The target was the ribonuclease VapC from Gammaproteobacteria.

Target sequence: MLDTNIVSYFFRKNETVLAKLNAISLENLCISSITAAELIYGAEKRKNAKLSEMVALFLASMEIYDWNYVVAQRYGKLRAELEKSGNVMGNLDLMIAAHALSQNCILVTNDNAFQMIQNLNIENWTLMK

Starting binder sequence: MRRYPSPEELEAFRRYLRRRGRASRLERIIRRRGIRTLDELLDYLRRVAESGPAARRRYARLAWDLALFLRERQ

In silico complex, binder last:
Amino acid sequence: MLDTNIVSYFFRKNETVLAKLNAISLENLCISSITAAELIYGAEKRKNAKLSEMVALFLASMEIYDWNYVVAQRYGKLRAELEKSGNVMGNLDLMIAAHALSQNCILVTNDNAFQMIQNLNIENWTLMK
Amino acid sequence: MRRYPSPEELEAFRRYLRRRGRASRLERIIRRRGIRTLDELLDYLRRVAESGPAARRRYARLAWDLALFLRERQ
Repeated sequence: MLDTNIVSYFFRKNETVLAKLNAISLENLCISSITAAELIYGAEKRKNAKLSEMVALFLASMEIYDWNYVVAQRYGKLRAELEKSGNVMGNLDLMIAAHALSQNCILVTNDNAFQMIQNLNIENWTLMK
Repeated sequence: MRRYPSPEELEAFRRYLRRRGRASRLERIIRRRGIRTLDELLDYLRRVAESGPAARRRYARLAWDLALFLRERQ
């Protein structure tokens, strides 16, 4: 499951992220509908025709999982646990983490904050290897 | 707003796909829908993606190949 930052690296022609994307079959790549919303917002805010085109093609090529009631149950528990331990994460990031856990997906991100989430499998494709 | 109004740009993408052995779906779309330009292809793929997940899956590879093709031309 790809986060918005990783998708941005693809748009900026990052070779490492591109190599990882090309090594994996499209049916094994996915995004949350939360990530889709962030990409659409970014394109609408920038009003850049080239970015809007790339976002549209990227979304047309991806498996997009809907953030639903099953994910909401996981999110509520996860948020309560983090608050008890005094840990804070942005609401959208936590929604995406709960979604990756619900789908048994590897979360692909360059944000180390996700390491606080127990049992979340994380890969950073901006690193070599 | 970007524009690919020329048939030459669509022809370049057709050759790109032929070299990779993946042109058959594009050729079917051109024949059945009368697509003449990349602008028309982009509009078609956007409408397909918005119509539902099954349609999006069917054309996902074509959308990805077009994204790579346009990315290389920048």

All structures and outcomes were computed rather than measured, with binding predicted from a model's assessment of each interface.

## Design 1: W64Q

The swap W64Q, in helix 4 of the starting binder, was predicted to weaken binding greatly. Trp64 had nestled among target Phe10, Leu21, Leu26, Phe58, Ser61 and Met62, a largely hydrophobic pocket. With glutamine, the binder could not be placed reliably on the target. A smaller, polar side chain was probably a poor substitute for the aromatic ring. The starting binder remained the parent, the best design so far.

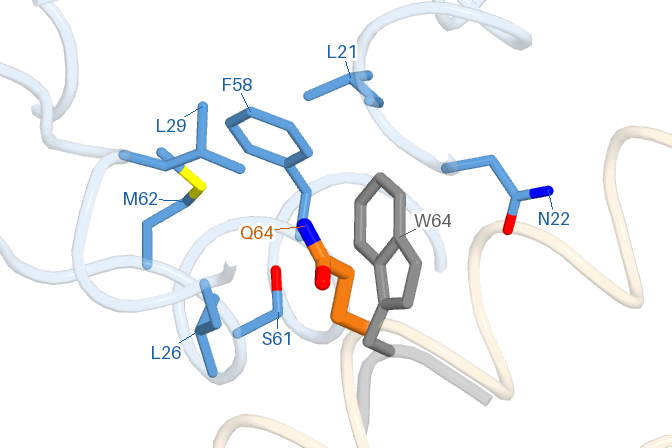
W64Q, with the old side chain in gray, the new one in orange and target residues including Leu21, Leu26, Phe58 and Met62 in blue. In every panel, a dashed line is a polar contact in that particular model; the description keeps to bonds found in a majority of the models.

## Design 2: R57M

With R57M in helix 4, the design scored far below the parent. Arg57 had formed a salt bridge with target Glu63, whereas methionine lay against target Glu27. The binder shifted, giving its Arg56 new contacts but separating its Ala63 from target Ala60 and Ser61, and its Trp64 from target Phe58. The charge pair may have helped hold the helix in register, and Arg57 was kept.

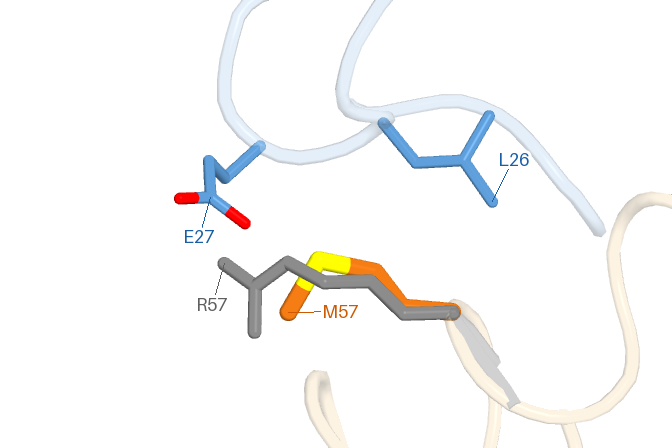
R57M beside target Leu26 and Glu27, with the old binder overlaid on the new pose.

## Design 3: R2S

R2S, in the binder's N-terminal loop, left predicted binding about the same. Neither arginine nor serine made a lasting contact with the target, which may explain the tolerance. Binder Leu42 lost touch with target Glu53 at no apparent cost. The swap was not carried forward.

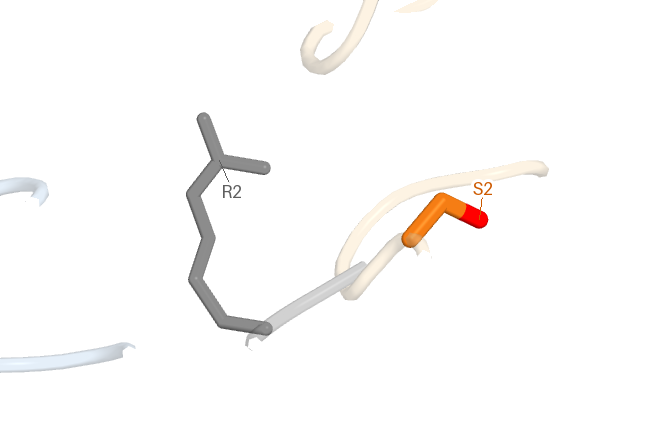
R2S, with the old binder overlaid on the new pose and no target residue near enough to be drawn.

## Design 4: Q74R

At the binder's C-terminus, Q74R was expected to hurt binding. Gln74 had rested against target Lys50 and hydrogen-bonded to it, while its backbone bonded to target Lys13. Arginine lost these interactions and brought a positive charge close to that of Lys50, so repulsion was a likely contributor. The contact between binder Leu42 and target Glu53 also disappeared. Gln74 stayed.

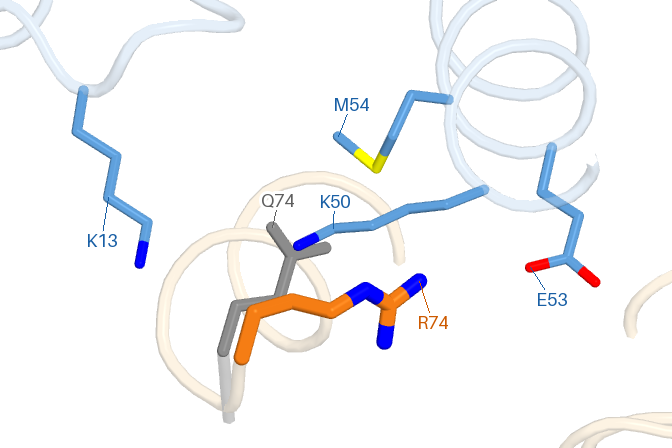
Q74R with target Lys13, Lys50, Glu53 and Met54.

## Design 5: L70M

The helix 4 swap L70M came out behind in the prediction. Leu70 had only grazed target Leu57. Methionine instead leaned on target Glu53, and binder Gln74 lost its hydrogen bond to target Lys50. The longer, more flexible side chain may have unsettled the end of the helix, and it was not retained.

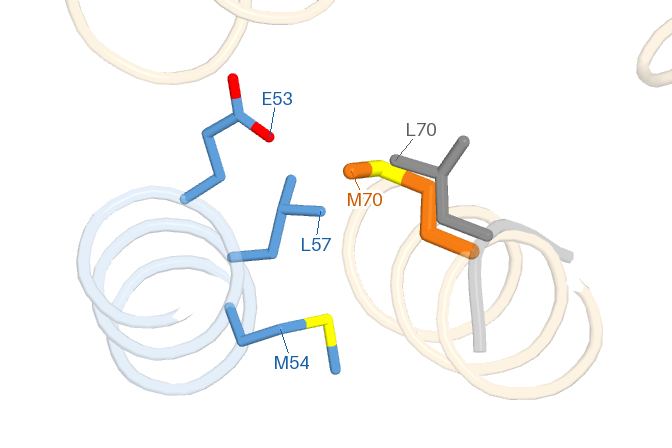
L70M near target Glu53, Met54 and Leu57.

## Design 6: R46W

The design carrying R46W in helix 3 was expected to be a much weaker binder. Arg46 had brushed target Ser52 and Ala56, and tryptophan made fuller contact with Ala56. Elsewhere, however, binder Leu42 parted from target Glu53, and hydrogen bonds were lost from binder Arg71 to the target's Phe10 backbone and from binder Gln74 to target Lys50. Accommodating the bulky ring seemed to cost more than it gained locally. The parent was unchanged.

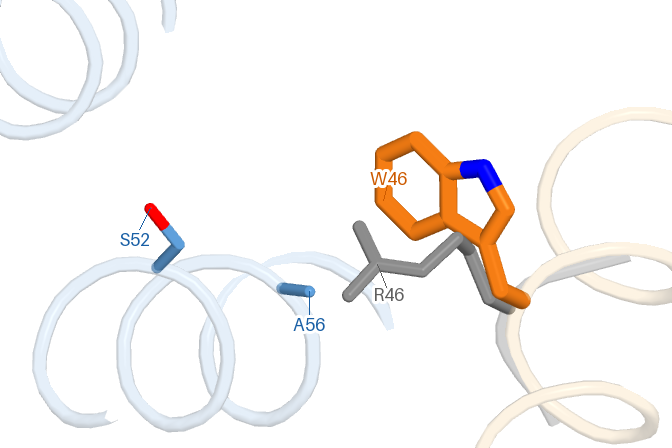
R46W opposite target Ser52 and Ala56.

## Design 7: R61H

R61H, in helix 4, scored about level with the parent. Histidine preserved the contact that arginine had made with target Leu26 and added a hydrogen bond to target Glu27. Such a bond competes with hydration of both partners, which could explain why it brought no clear benefit. The swap was set aside.

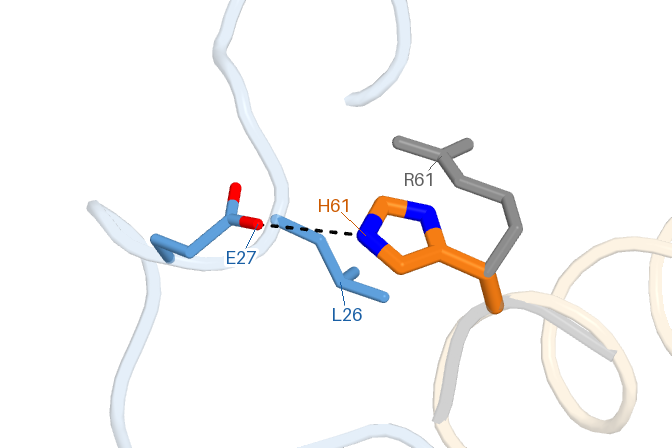
R61H alongside target Leu26 and Glu27.

## Design 8: R2V

In the N-terminal loop, R2V was predicted to weaken binding substantially. Arg2 had no persistent partner on the target, whereas valine settled against target Ala49 and Lys50. These added contacts did not explain the result. Because serine had been tolerated here, loss of the positive charge alone was also an unlikely cause. Arg2 was retained.

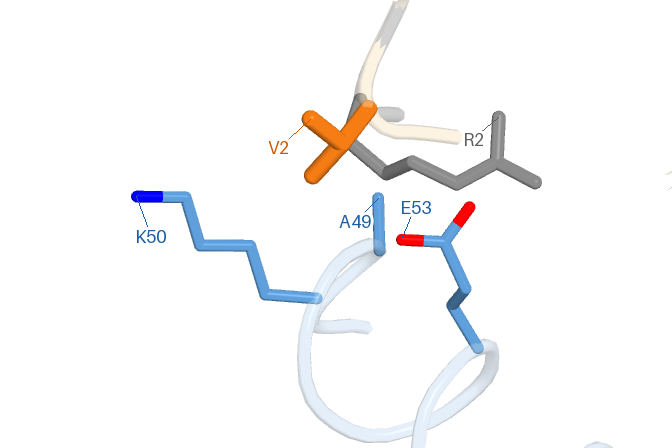
R2V with target Ala49, Lys50 and Glu53.

## Design 9: L42Y

In helix 3, L42Y was predicted to strengthen binding. Leu42 had lain against target Glu53 and Leu57, and tyrosine kept both contacts while reaching target Ala56. Binder Arg3 also gained contact with target Ala49, as did binder Gln74 with target Lys13. The broad ring probably covered this face of the target helix more fully, with a hydroxyl compatible with its partly polar surroundings. This design became the parent.

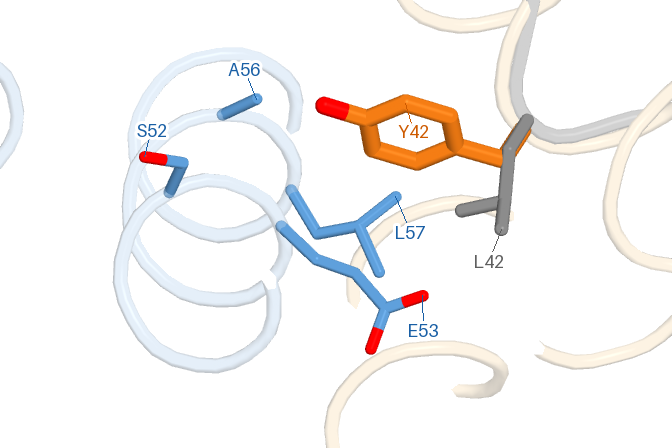
L42Y facing target Ser52, Glu53, Ala56 and Leu57.

## Design 10: R46S

The helix 3 swap R46S scored below the new parent. Arginine and serine both made only glancing contact with target Ala56, so the contacts offered no explanation. Serine favors helices less than arginine does and might have loosened helix 3, although that remained an inference. Neither a small replacement nor the earlier bulky one had matched Arg46, which stayed.

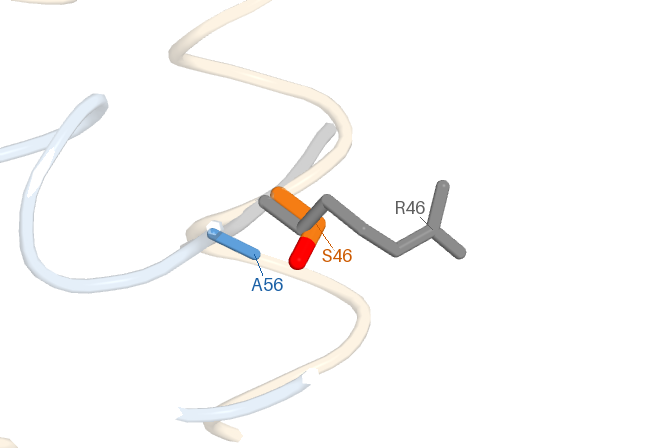
R46S next to target Ala56.

## Design 11: L70A

L70A, in helix 4, came out far behind in the prediction. In this parent, Leu70 rested on target Glu53, while alanine managed only a faint contact with target Met54. Alanine suits helices well, so the loss more likely reflected missing side-chain packing than a poorer helix. The swap was discarded.

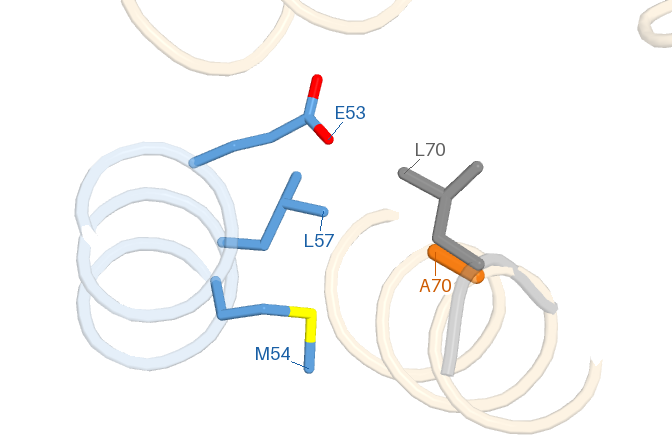
L70A with target Glu53, Met54 and Leu57.

## Design 12: L68D

Introducing L68D into helix 4 was expected to give a weaker binder. Leu68 had sat against the ring of target Phe10, but aspartate found no stable partner, and binder Gln74 no longer lay against target Lys13. A short, charged side chain was presumably ill suited to covering an aromatic surface. Leu68 was kept.

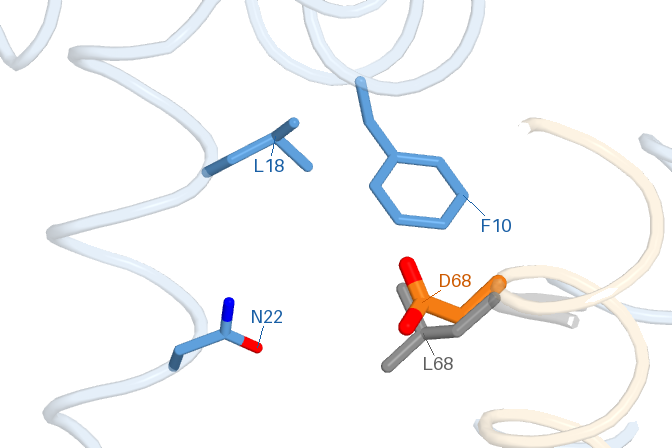
L68D near target Phe10, Leu18 and Asn22.

## Design 13: L70E

The helix 4 swap L70E was expected to hurt binding severely. Leucine had contacted target Glu53, whereas glutamate lay against target Met54, and the binder moved. Binder Tyr42 lost target Glu53 and Ala56, while the salt bridge to target Glu63 passed from binder Arg57 to binder Arg56. Repulsion from Glu53 may have contributed, but the losses with methionine and alanine suggested that leucine's size and shape also mattered. The parent stood.

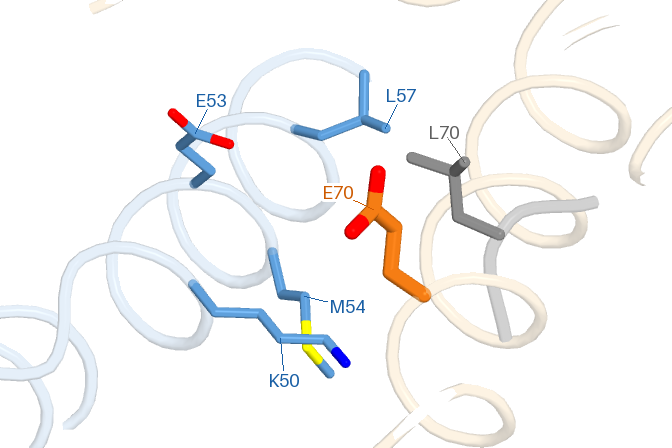
L70E among target Lys50, Glu53, Met54 and Leu57.

## Design 14: R56K

Predicted binding was essentially unchanged by R56K in helix 4. Like arginine, lysine touched target Ala60 and hydrogen-bonded to the backbone of target Met62, and it added a bond to the backbone of target Leu59. Either long, positive side chain appeared able to serve the carbonyls at the end of this target helix. The swap was not adopted.

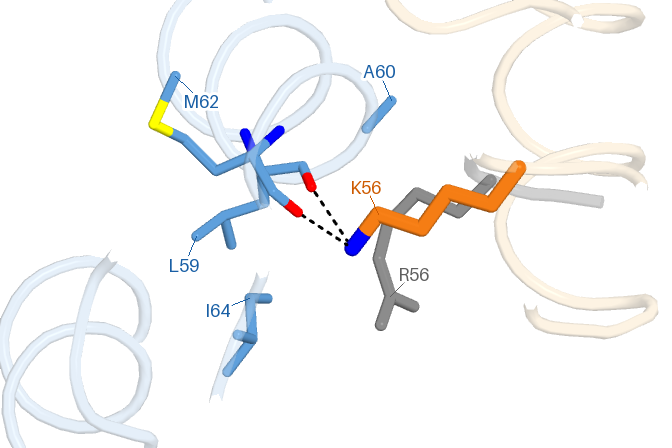
R56K with target Leu59, Ala60, Met62 and Ile64.

## Design 15: A67L

With A67L in helix 4, the design came out ahead in the prediction. Ala67 had reached only target Leu57, whereas leucine also engaged target Phe10, Met54 and Phe58. Farther along the interface, binder Arg56 gained contact with target Ile64. The larger side chain probably filled hydrophobic space that alanine's methyl group had left open. A67L joined L42Y in the parent.

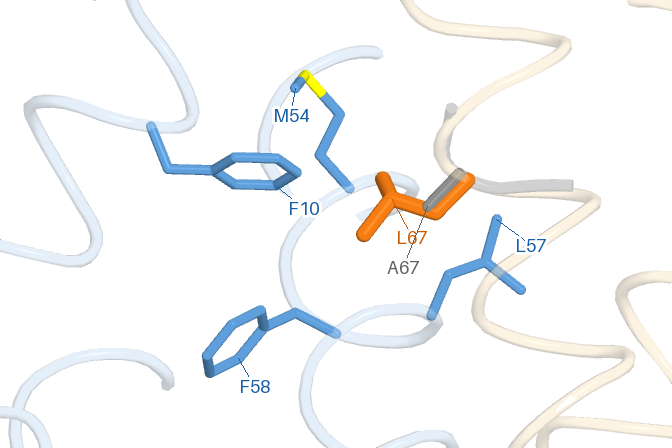
A67L amid target Phe10, Met54, Leu57 and Phe58.

## Design 16: W64Y

W64Y, in helix 4, scored on a par with the parent. Tyrosine kept tryptophan's contacts with target Leu26 and Ser61, gave up those with Phe10, Leu21, Phe58 and Met62, and hydrogen-bonded to target Asn22. Compared with glutamine, this suggested that an aromatic ring mattered more than tryptophan itself. However, only tyrosine was tested alongside binder Leu67, which might have cushioned the lost packing. Trp64 remained.

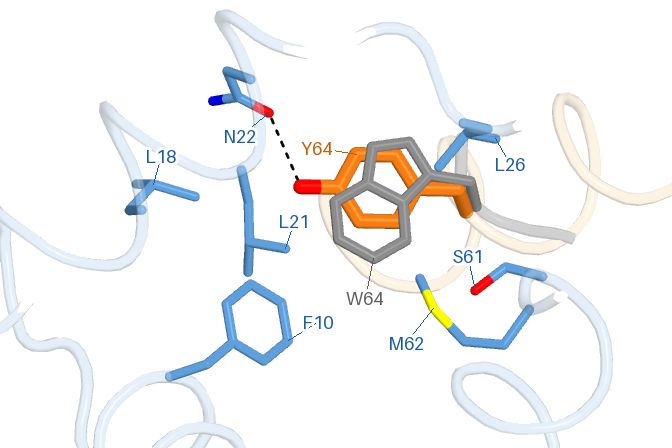
W64Y with target residues including Phe10, Leu21, Asn22, Leu26 and Ser61.

## Design 17: R71M

The design with R71M, near the end of helix 4, was expected to be a stronger binder. Arg71 had lain against target Phe10 and Lys13 and hydrogen-bonded to the Phe10 backbone. Methionine gave up that bond but kept both neighbors, reached target Phe11 and bonded to Lys13 through its own backbone. A flexible nonpolar chain plausibly suited the phenylalanines better, while removing a positive charge from beside the lysine. The swap was carried into the parent.

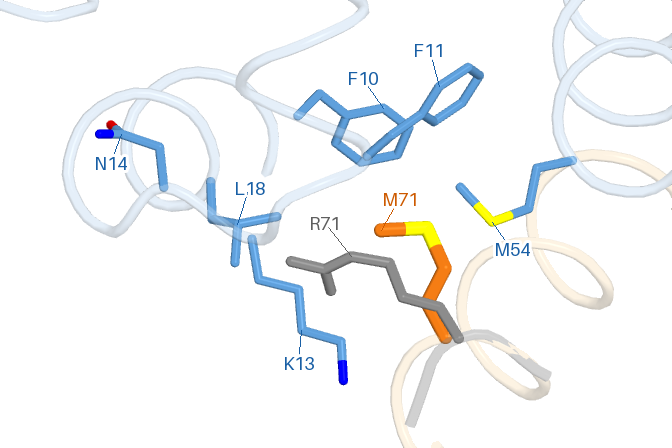
R71M with target residues including Phe10, Phe11 and Lys13.

## Design 18: L66I

L66I, in helix 4, was predicted to weaken binding. Both isomers contacted target Leu57, but with isoleucine, binder Arg46 lost its contact with target Ala56. The local contacts explained little, though branching close to the backbone may have altered how the binder's helices sat together. Leu66 was retained.

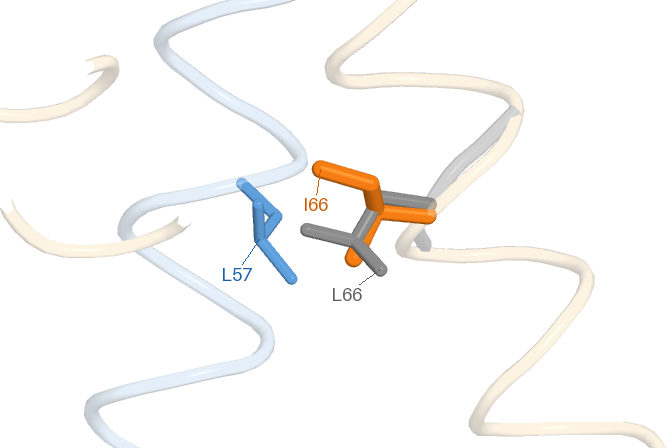
L66I beside target Leu57.

## Design 19: E11R

The charge reversal E11R, in helix 1, made no appreciable difference to the prediction. Neither glutamate nor arginine engaged the target consistently, as would be expected for a position away from the interface. The swap was not kept.

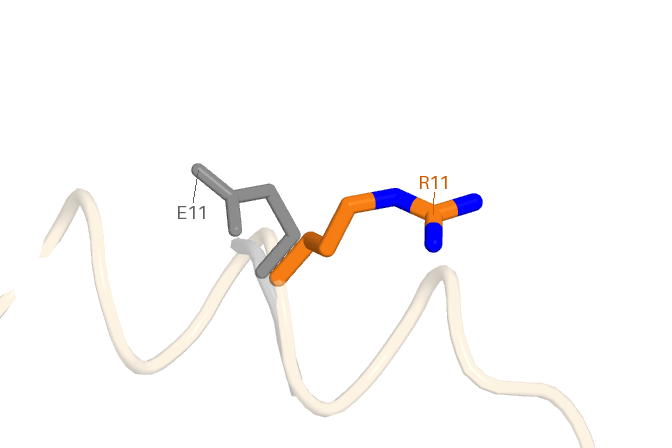
E11R, with no target residue close enough to be shown.

## Final design

The best design overall was design 17, carrying L42Y+A67L+R71M. It was expected to be a much stronger binder than the starting sequence, and its interface was predicted with confidence.

Final binder sequence: MRRYPSPEELEAFRRYLRRRGRASRLERIIRRRGIRTLDELYDYLRRVAESGPAARRRYARLAWDLLLFLMERQ

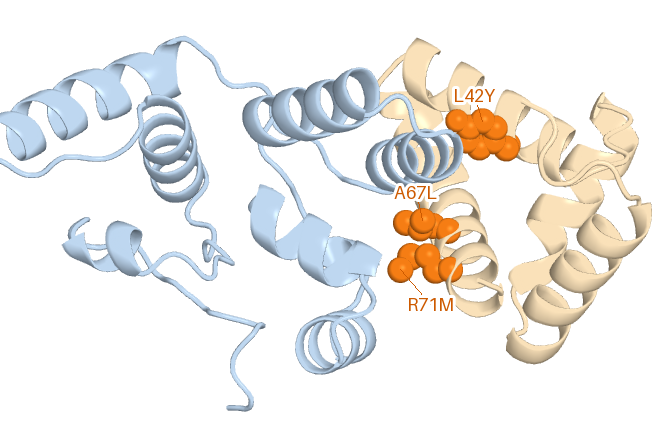
The final complex, with the target in pale blue, the binder in pale orange and the side chains of L42Y+A67L+R71M as orange spheres.

## What the target favored

The predictions favored fuller nonpolar coverage of the target surface around Phe10, Met54, Leu57 and Phe58, supplied mainly by binder helix 4. Position 64 suited an aromatic ring, with tyrosine matching tryptophan when binder Leu67 was present. Leucine was preferred over alanine at 67, and methionine over arginine at 71. Leucine was the best residue tried at 66, 68 and 70. On helix 3, tyrosine at 42 extended the coverage across target Glu53, Ala56 and Leu57. Binder Ala49, Ala60 and Ala63 lay close against the target at its Ala60 and Ser61, but were never varied.

Around this core, the predictions favored arginine at binder position 57 opposite target Glu63, glutamine at 74 beside target Lys50, and arginine at 46 near target Ala56. Binder position 56 accepted arginine or lysine, and 61 accepted arginine or histidine.

The predictions argued against glutamine at binder position 64, acidic side chains at 68 or 70, a positive charge at 74 and, for unclear reasons, valine at 2. An added contact or hydrogen bond was not enough by itself. The swaps predicted to strengthen binding each kept their existing target neighbors and reached additional nonpolar surface without displacing the binder.